Side-chain requirements of an antibody Fv against a Clostridium DUF4830 protein

The site on this DUF4830 domain-containing protein from Clostridium mixes nonpolar side chains, exposed loop backbone and charged groups. A binder must cover the nonpolar surface while replacing the hydrogen bonds that polar groups give up when they leave water. All structures and binding effects described here are computed, and none is an experimental measurement.

Target sequence: MLEKNKLYGGTKTIPYQQAWSVQTMKPDKYFGKEITVYGFTVKNHPMQKVDKNAKDGVNVYVMLSEGNIIGGYSYPNADVVGAFSSIDGKTLEEVTGLSYKEWKDNWKNKYSN

Starting Fv: VH: QVQLQESGAELVRPGASVKLSCKASGYTFTDNSINWVKQRPGQGLEWIGNIRLSSGSTNYNQKFKDKATLTVDKSSNTAYIQLSSPTSEDSAVYYCTRASYAAVYWGQGTTLTVSA VL: DIQLTQSPALMSASPGEKVTMTCSASSSVQYMYWYQQKPRSSPKPWIYLGYSSASGVPARFSGSGSGTSYSLTISSMEAEDAATYYCQQGYDLPLTFGGGTKLELK

Co-folded model of the target and the binder:
């Protein structure tokens, strides 16, 4: 089902950080700009082969700024909590080569001031 | 901005059914679950279960399956917990929380007292 | 069900002391969450994903750990840090909380 929303809260919020944590593009030029997210639940997603919580599908979000696709993220369609994956189901470590702690420390040092 | 507004404190007699509410406002990035958490005086936190606002689909902690019934009114964005046959063991603060996958928000809690 | 055991249940610290409390899971969880609760208040999200501080959490707080063993550390105790801290796993249903660590100012 299609869902439309905005990516709120800026660099200090967890959902915003999580969305950017799994992109290859740097977030800097989008600070202060509205980011729209379109979400839907899919089946036959790569995450379903590796994550037990994805058996009922995967929620996928496409990120847009000024009408252009700038990224995306995904997570299991389940009533649990966790970290976002890339749109094709890769972890933060697979995308960045960093642990969550390393990534978070870099984010804090560079953006949260 | 996400806000959860819980109903006011309740004082009930044993056996009198009680229904607590949690009105959600503000949008998050995702479909939302409302979780219910129980905390007895001086005790820790217990997860009762959750309900999806969009579908009414529920998950229950087995311990509470025969005690609690979770429902939702989608038009008012309000979740409910109904406690059957309350006893003094049900006297507690009941919190609702709103979970999107990466973030959790808490209501202020509703105190329920079941007087003997 | 994944059981979470917090240690110690009760501890005291003087201002300036380093504080470390632990949360052990009965099986591996992907991430741990921490809450701070003061009397007559709802729990507040404190640490997300084992190490990401919630907005407004002082820099002296940090989280660490993985798998079955997680810790919350206060590098230098302050009076306002006296509270009860709960860990929570969100990996598997039913969602479960630890029993809490009550931290008192000495």
């Amino acid at each position: 089902m299609l869902e439309k929303n905005k990516l709120y809260g800026g660099t200090k919020t967890i959902p915003y950080q999580q969305a950017w944590s799994v992109q290859t593009m740097k977030p800097d030029k989008y600070f202060g700009k509205e980011i729209t997210v379109y979400g839907f639940t899919v089946k036959n997603h790569p995450m379903q082969k590796v994550d037990k919580n994805a058996k009922d599908g995967v929620n996928v979000y496409v990120m847009l700024s000024e009408g252009n696709i700038i990224g995306g993220y995904s997570y299991p369609n389940a009533d649990v909590v966790g970290a976002f994956s890339s749109i094709d189901g890769k972890t933060l470590e697979e995308v960045t080569g960093l642990s969550y702690k390393e990534w978070k420390d870099n984010w804090k040092n560079k953006y949260s001031n | 901005q996400v806000q959860l507004q819980e109903s006011g404190a309740e004082l009930v007699r044993p056996g009198a059914s009680v229904k607590l509410s949690c009105k959600a406002s503000g949008y998050t990035f995702t479909d939302n679950s409302i979780n219910w958490v129980k905390q007895r005086p001086g005790q820790g936190l217990e997860w009762i279960g959750n309900i999806r606002l969009s579908s009414g689909s529920t998950n229950y902690n087995q311990k509470f399956k025969d005690k609690a019934t979770l429902t939702v009114d989608k038009s008012s964005n309000t979740a409910y917990i109904q406690l059957s046959s309350p006893t003094s063991e049900d006297s507690a603060v009941y919190y609702c929380t709103r979970a999107s996958y990466a973030a959790v928000y808490w209501g202020q809690g509703t105190t329920l007292t079941v007087s003997a | 069900d994944i059981q979470l055991t917090q240690s110690p249940a009760l501890m005291s610290a003087s201002p300036g002391e380093k504080v470390t409390m632990t949360c052990s899971a009965s099986s591996s969880v992907q991430y741990m969450y921490w809450y701070q609760q003061k009397p007559r208040s709802s729990p507040k999200p404190w640490i997300y994903l084992g190490y990401s501080s919630a907005s407004g959490v002082p820099a002296r707080f940090s989280g660490s750990g993985s798998g079955t063993s997680y810790s919350l550390t206060i590098s230098s105790m302050e009076a306002e840090d006296a509270a009860t801290y709960y860990c929570q796993q969100g990996y598997d249903l039913p969602l479960t909380f630890g029993g809490g660590t009550k931290l008192e100012l000495k």

Numbering runs sequentially along each chain. Binder residues are marked heavy or light, and all others belong to the target. Each variant is compared with the parent sequence, the best design up to that point.

The first variant has asparagine in place of light Gly90, whose backbone hydrogen-bonds to that of target Val81. Predicted binding is essentially unchanged, and the edit is not kept. Asparagine preserves the bond and adds packing against Val81, so there appears to be room for it but little reward.

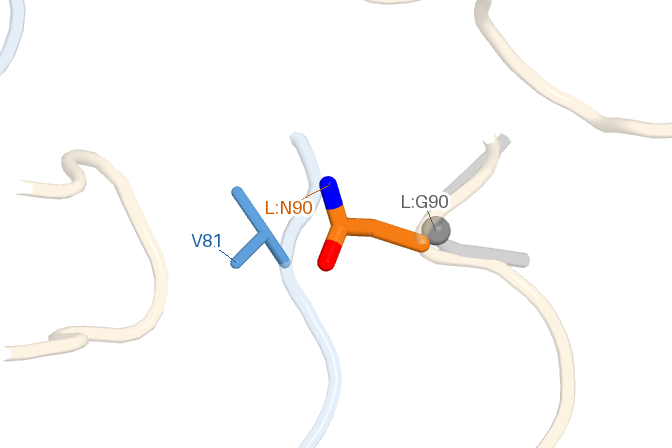
Asparagine in place of light Gly90 beside Val81, with the old side chain gray, the new one orange and the target blue. In every panel, a dashed line is a polar contact in that particular model; the text goes by what most predictions agree on, which may be fewer bonds.

Next come glycine in place of light Tyr48, a framework residue resting on target Ile14, and lysine in place of light Leu49, which contacts Gln18, Gly82 and Ala83. The modelled interface deteriorates severely. No reliable pose emerges; lost nonpolar packing and a buried charge are both plausible causes.

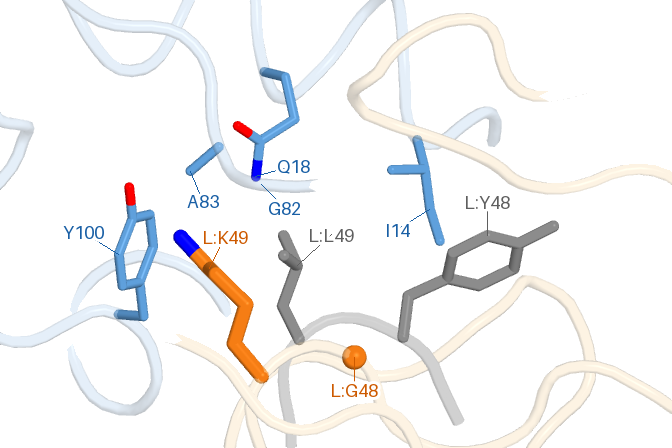
Glycine in place of light Tyr48 and lysine in place of light Leu49, with Ile14, Gln18, Gly82 and Ala83.

In CDR-H1, a variant puts tryptophan in place of heavy Tyr27, which grazes Asn5 and Tyr8, and leucine in place of heavy Phe29, which lies against Leu7, Tyr8 and Pro15. Predicted binding holds level, and the parent sequence stays. Tryptophan packs against Asn5 and Tyr8 and hydrogen-bonds to Asn5, while leucine makes only glancing contacts, so gain and loss may cancel.

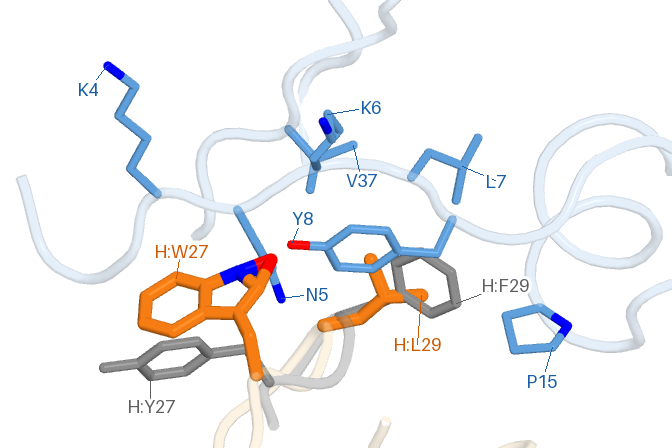
Tryptophan in place of heavy Tyr27 and leucine in place of heavy Phe29, with Asn5, Leu7, Tyr8 and Pro15.

Another variant has arginine in place of both heavy Val104, which skims Val81, and light Ser52, which touches Lys104. The pair is predicted to impair binding greatly. The complex cannot be modelled with confidence, perhaps because one arginine brings charge to a nonpolar surface or the other repels Lys104.

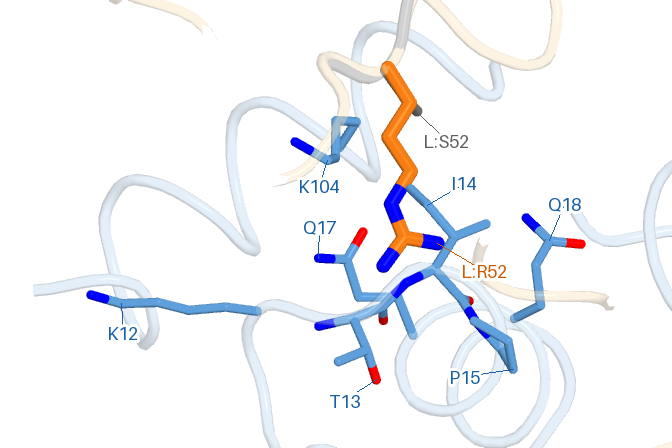
Arginine in place of light Ser52, laid onto the earlier pose near Ile14, Gln18 and Lys104.

Asparagine in place of light Tyr33 changes a residue that covers Val81 and hydrogen-bonds to the Gly82 backbone. The modelled interface deteriorates. Asparagine scarcely reaches Val81 and loses the bond, suggesting that a polar group here also needs the length and surface of the ring.

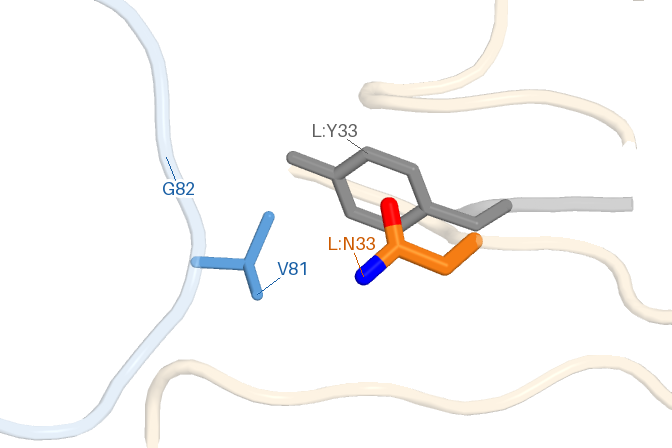
Asparagine in place of light Tyr33, with Val81 and Gly82.

Heavy Arg52 forms a salt bridge with Asp79 and a hydrogen bond with Asn77, while light Tyr31 lies on Gly82, Ala83 and Tyr100. Leucine in place of the former, with arginine in place of the latter, is predicted to impair binding sharply. No dependable pose results. Leucine cannot pair with Asp79, although loss of the tyrosine ring could matter as much.

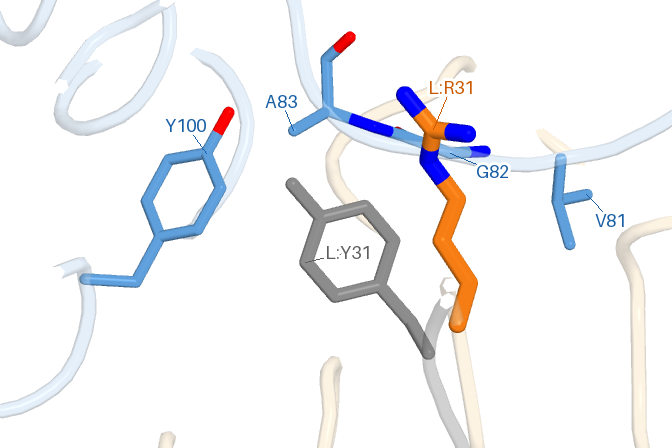
Arginine in place of light Tyr31, laid onto the earlier pose near Gly82, Ala83 and Tyr100.

In CDR-H3, proline in place of heavy Ala102 alters a contact with Gln18 and Phe84. The modelled interface improves, and this variant becomes the parent sequence. Proline keeps both contacts and adds Pro15, while hydrogen bonds elsewhere rearrange. Its ring probably supplies extra nonpolar surface and may stiffen the loop.

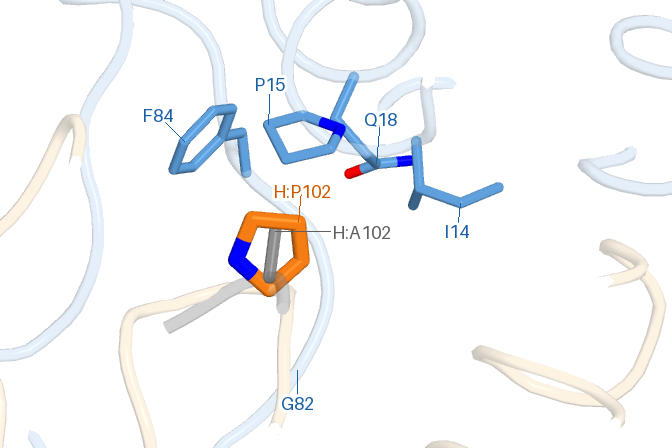
Proline in place of heavy Ala102, with Pro15, Gln18 and Phe84.

The next variant combines histidine in place of heavy Arg52, the partner of Asn77 and Asp79, with valine in place of light Tyr48, which touches Ile14. These edits are predicted to impair binding. Valine still reaches Ile14 and histidine hydrogen-bonds to Asp79, but the salt bridge and the Asn77 bond disappear. Lost charge pairing is a likely cause, though the smaller valine may contribute.

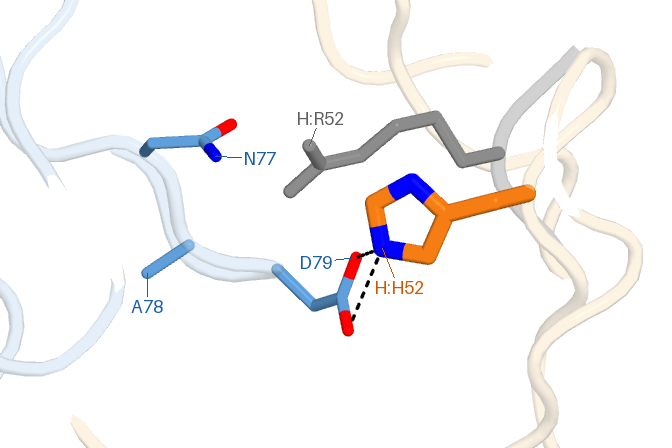
Histidine in place of heavy Arg52, with Asn77 and Asp79.

Leucine in place of heavy Ala99, which only brushes Val81, is paired with aspartate in place of light Ser52, now hydrogen-bonded to Tyr100. The combination is predicted to improve binding, and both edits join the parent sequence. Leucine packs against Val80 and Val81. Aspartate keeps the Tyr100 bond, touches Ile14 and forms a salt bridge with Lys104. Better filling, complementary charge or both could explain the gain.

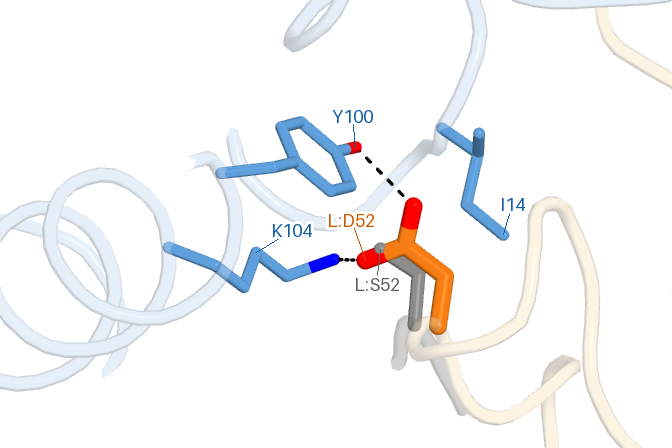
Aspartate in place of light Ser52, with Ile14, Tyr100 and Lys104.

Heavy Tyr101 nestles against Tyr75, Pro76 and the loop from Val80 to Phe84, whereas heavy Tyr105 has no stable target contact. With isoleucine in place of the first and leucine in place of the second, the modelled interface deteriorates greatly. Isoleucine retains only Gly82 and Phe84, and leucine stays off the target. The missing ring at heavy position 101 is the likelier cause, although the edits are not separated.

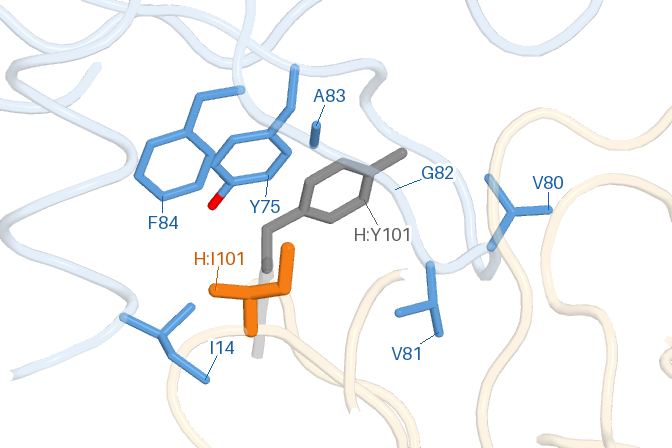
Isoleucine in place of heavy Tyr101, with Tyr75 and Val80 through Phe84.

A further variant carries lysine in place of light Gln30, which makes no lasting contact, and aspartate in place of light Tyr91, which touches Lys52 and bonds through its backbone to Asn53. It is predicted to impair binding severely. Aspartate keeps those contacts and lysine gains a salt bridge with Asp51, but the pose shifts and some heavy-chain contacts with Asn77 and Asp79 are lost. The rearrangement may cost more than the new bonds return.

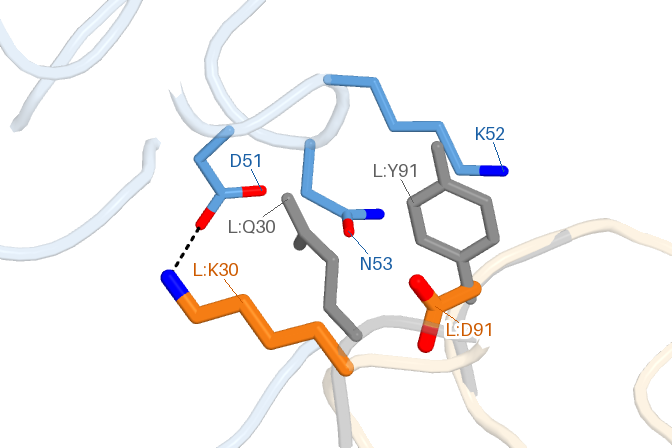
Lysine in place of light Gln30 and aspartate in place of light Tyr91 near Asp51, Lys52 and Asn53, with the old binder laid onto the new pose.

Valine in place of heavy Tyr101, the ring lying along Val80 to Phe84, accompanies leucine in place of light Gly90, the backbone partner of Val81. The modelled interface deteriorates sharply. Valine reaches only Tyr75 and Phe84, while leucine keeps the backbone bond and adds packing against Val81. As with isoleucine, a short branched side chain seems unable to replace the ring, though strain from the leucine is not excluded.

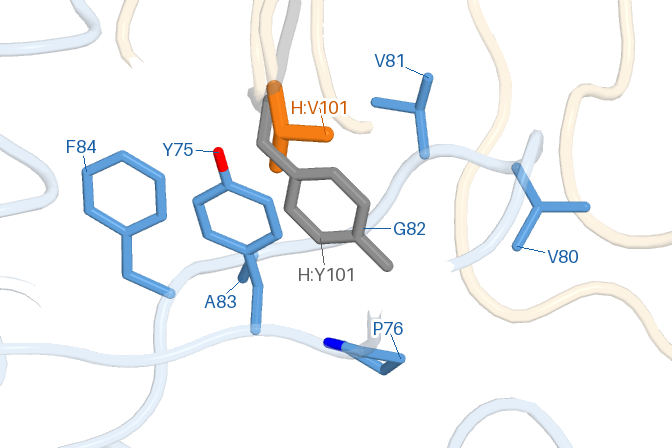
Valine in place of heavy Tyr101, with Tyr75, Pro76 and Val80 through Phe84.

Leucine in place of heavy Thr30 changes a residue that rests on Tyr75 and Phe84. Predicted binding is about the same, and the parent sequence is retained. Leucine instead meets Glu3, Gly39, Phe40, Asn59 and Tyr61, apparently trading one patch for another of similar value.

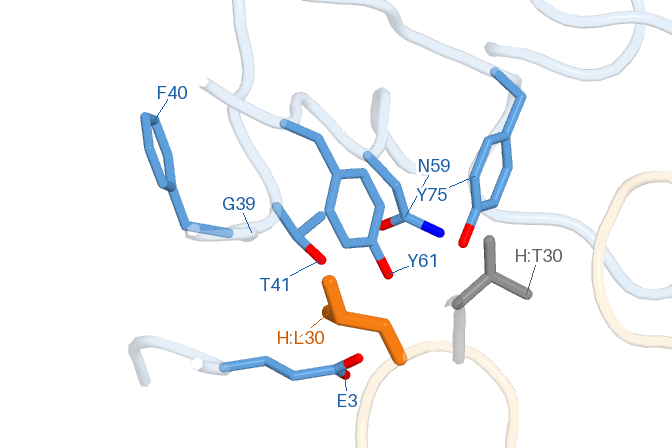
Leucine in place of heavy Thr30 near Glu3, Phe40, Tyr61 and Tyr75, with the old binder laid onto the new pose.

Another variant has leucine in place of heavy Ala103 and phenylalanine in place of light Leu95, residues that graze Val81 and Asp79 respectively. The modelled interface improves, and both edits are carried forward. Leucine covers Ile14 and Pro15, and phenylalanine rests on Val80. Each plausibly buries more nonpolar surface, but their separate shares are unknown.

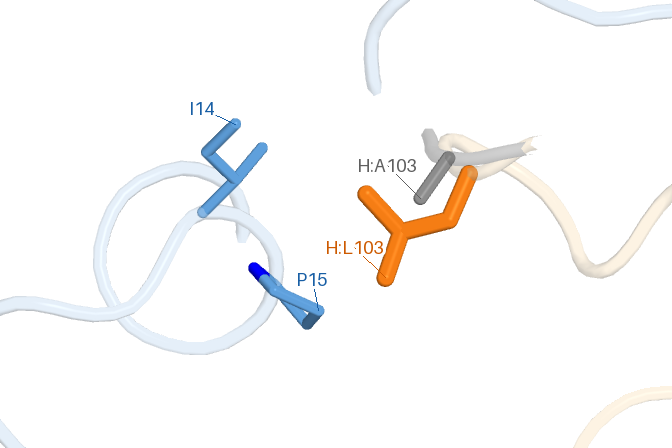
Leucine in place of heavy Ala103, with Ile14 and Pro15.

Serine in place of heavy Pro102, which contacts Phe84, comes with tyrosine in place of heavy Leu103, which covers Ile14 and Pro15. Together they are predicted to impair binding greatly. Both new residues keep those contacts and serine adds Gln18, so local contacts do not explain the loss. Heavy Leu99 leaves Val80 and heavy Val104 leaves Val81, hinting at an altered CDR-H3 shape.

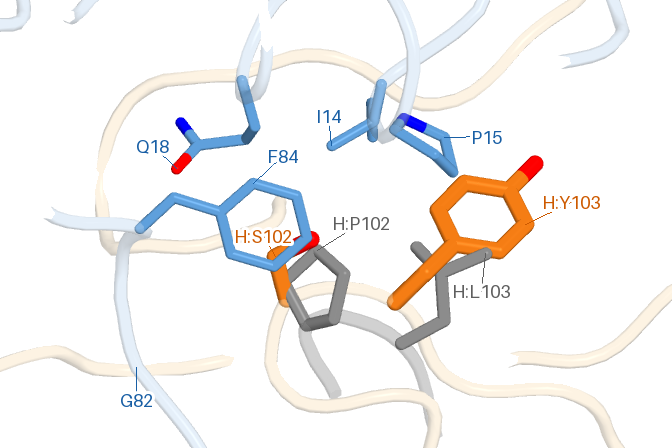
Serine in place of heavy Pro102 and tyrosine in place of heavy Leu103, with Ile14, Pro15, Gln18 and Phe84.

Phenylalanine in place of heavy Leu103, over Ile14 and Pro15, is combined with leucine in place of light Phe95, over Val80. The modelled interface deteriorates. The new phenylalanine still covers Ile14 and Pro15, but the restored leucine loses Val80. That lost packing may be responsible, or an aromatic ring may fit heavy position 103 less well.

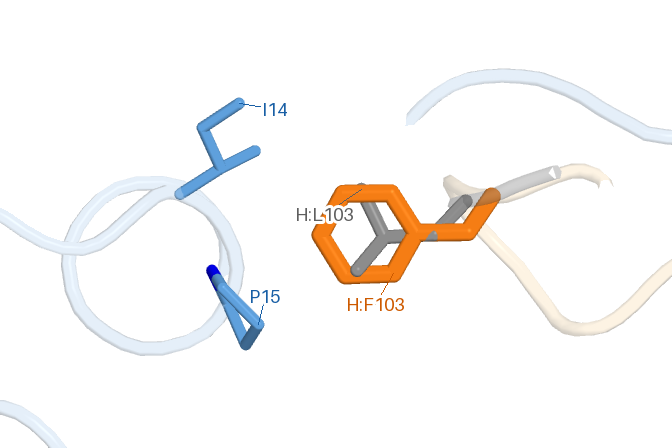
Phenylalanine in place of heavy Leu103, with Ile14 and Pro15.

The best design overall differs from the start by heavy Leu99, heavy Pro102, heavy Leu103, light Asp52 and light Phe95. It is predicted to bind far better than the starting Fv, and its interface is modelled with confidence.

Final Fv: VH: QVQLQESGAELVRPGASVKLSCKASGYTFTDNSINWVKQRPGQGLEWIGNIRLSSGSTNYNQKFKDKATLTVDKSSNTAYIQLSSPTSEDSAVYYCTRLSYPLVYWGQGTTLTVSA VL: DIQLTQSPALMSASPGEKVTMTCSASSSVQYMYWYQQKPRSSPKPWIYLGYDSASGVPARFSGSGSGTSYSLTISSMEAEDAATYYCQQGYDLPFTFGGGTKLELK

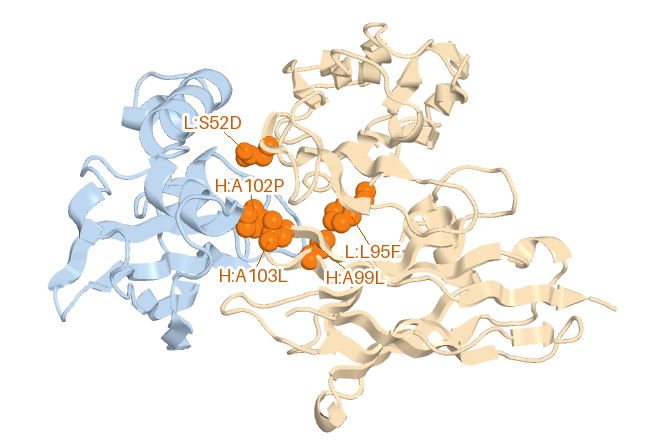
The whole final complex, with the target pale blue, the binder pale orange and the side chains that differ from the start as orange spheres.

The predictions favor a binder that encloses the target loop from Asp79 to Phe84. Tyrosine at heavy 101 spans much of that loop, tyrosine at light 33 reaches its backbone, and arginine at heavy 52 pairs with Asp79. Around this core they favor proline at heavy 102 against Phe84, leucine at heavy 99 against Val80 and Val81, phenylalanine at light 95 against Val80, leucine at heavy 103 over Ile14 and Pro15, and aspartate at light 52 facing Lys104. Of these preferences, only those at light 33 and heavy 102 rest on single edits.

The predictions disfavor shortening the core tyrosines or giving up the Asp79 salt bridge. Paired edits also caution against positive charge at light 31, light 49, light 52 and heavy 104, and against aromatic rings at heavy 103. Added contacts in CDR-H1 or at light 90 bring no net predicted gain in the variants tried, and a new salt bridge is no assurance of improvement when the pose moves with it.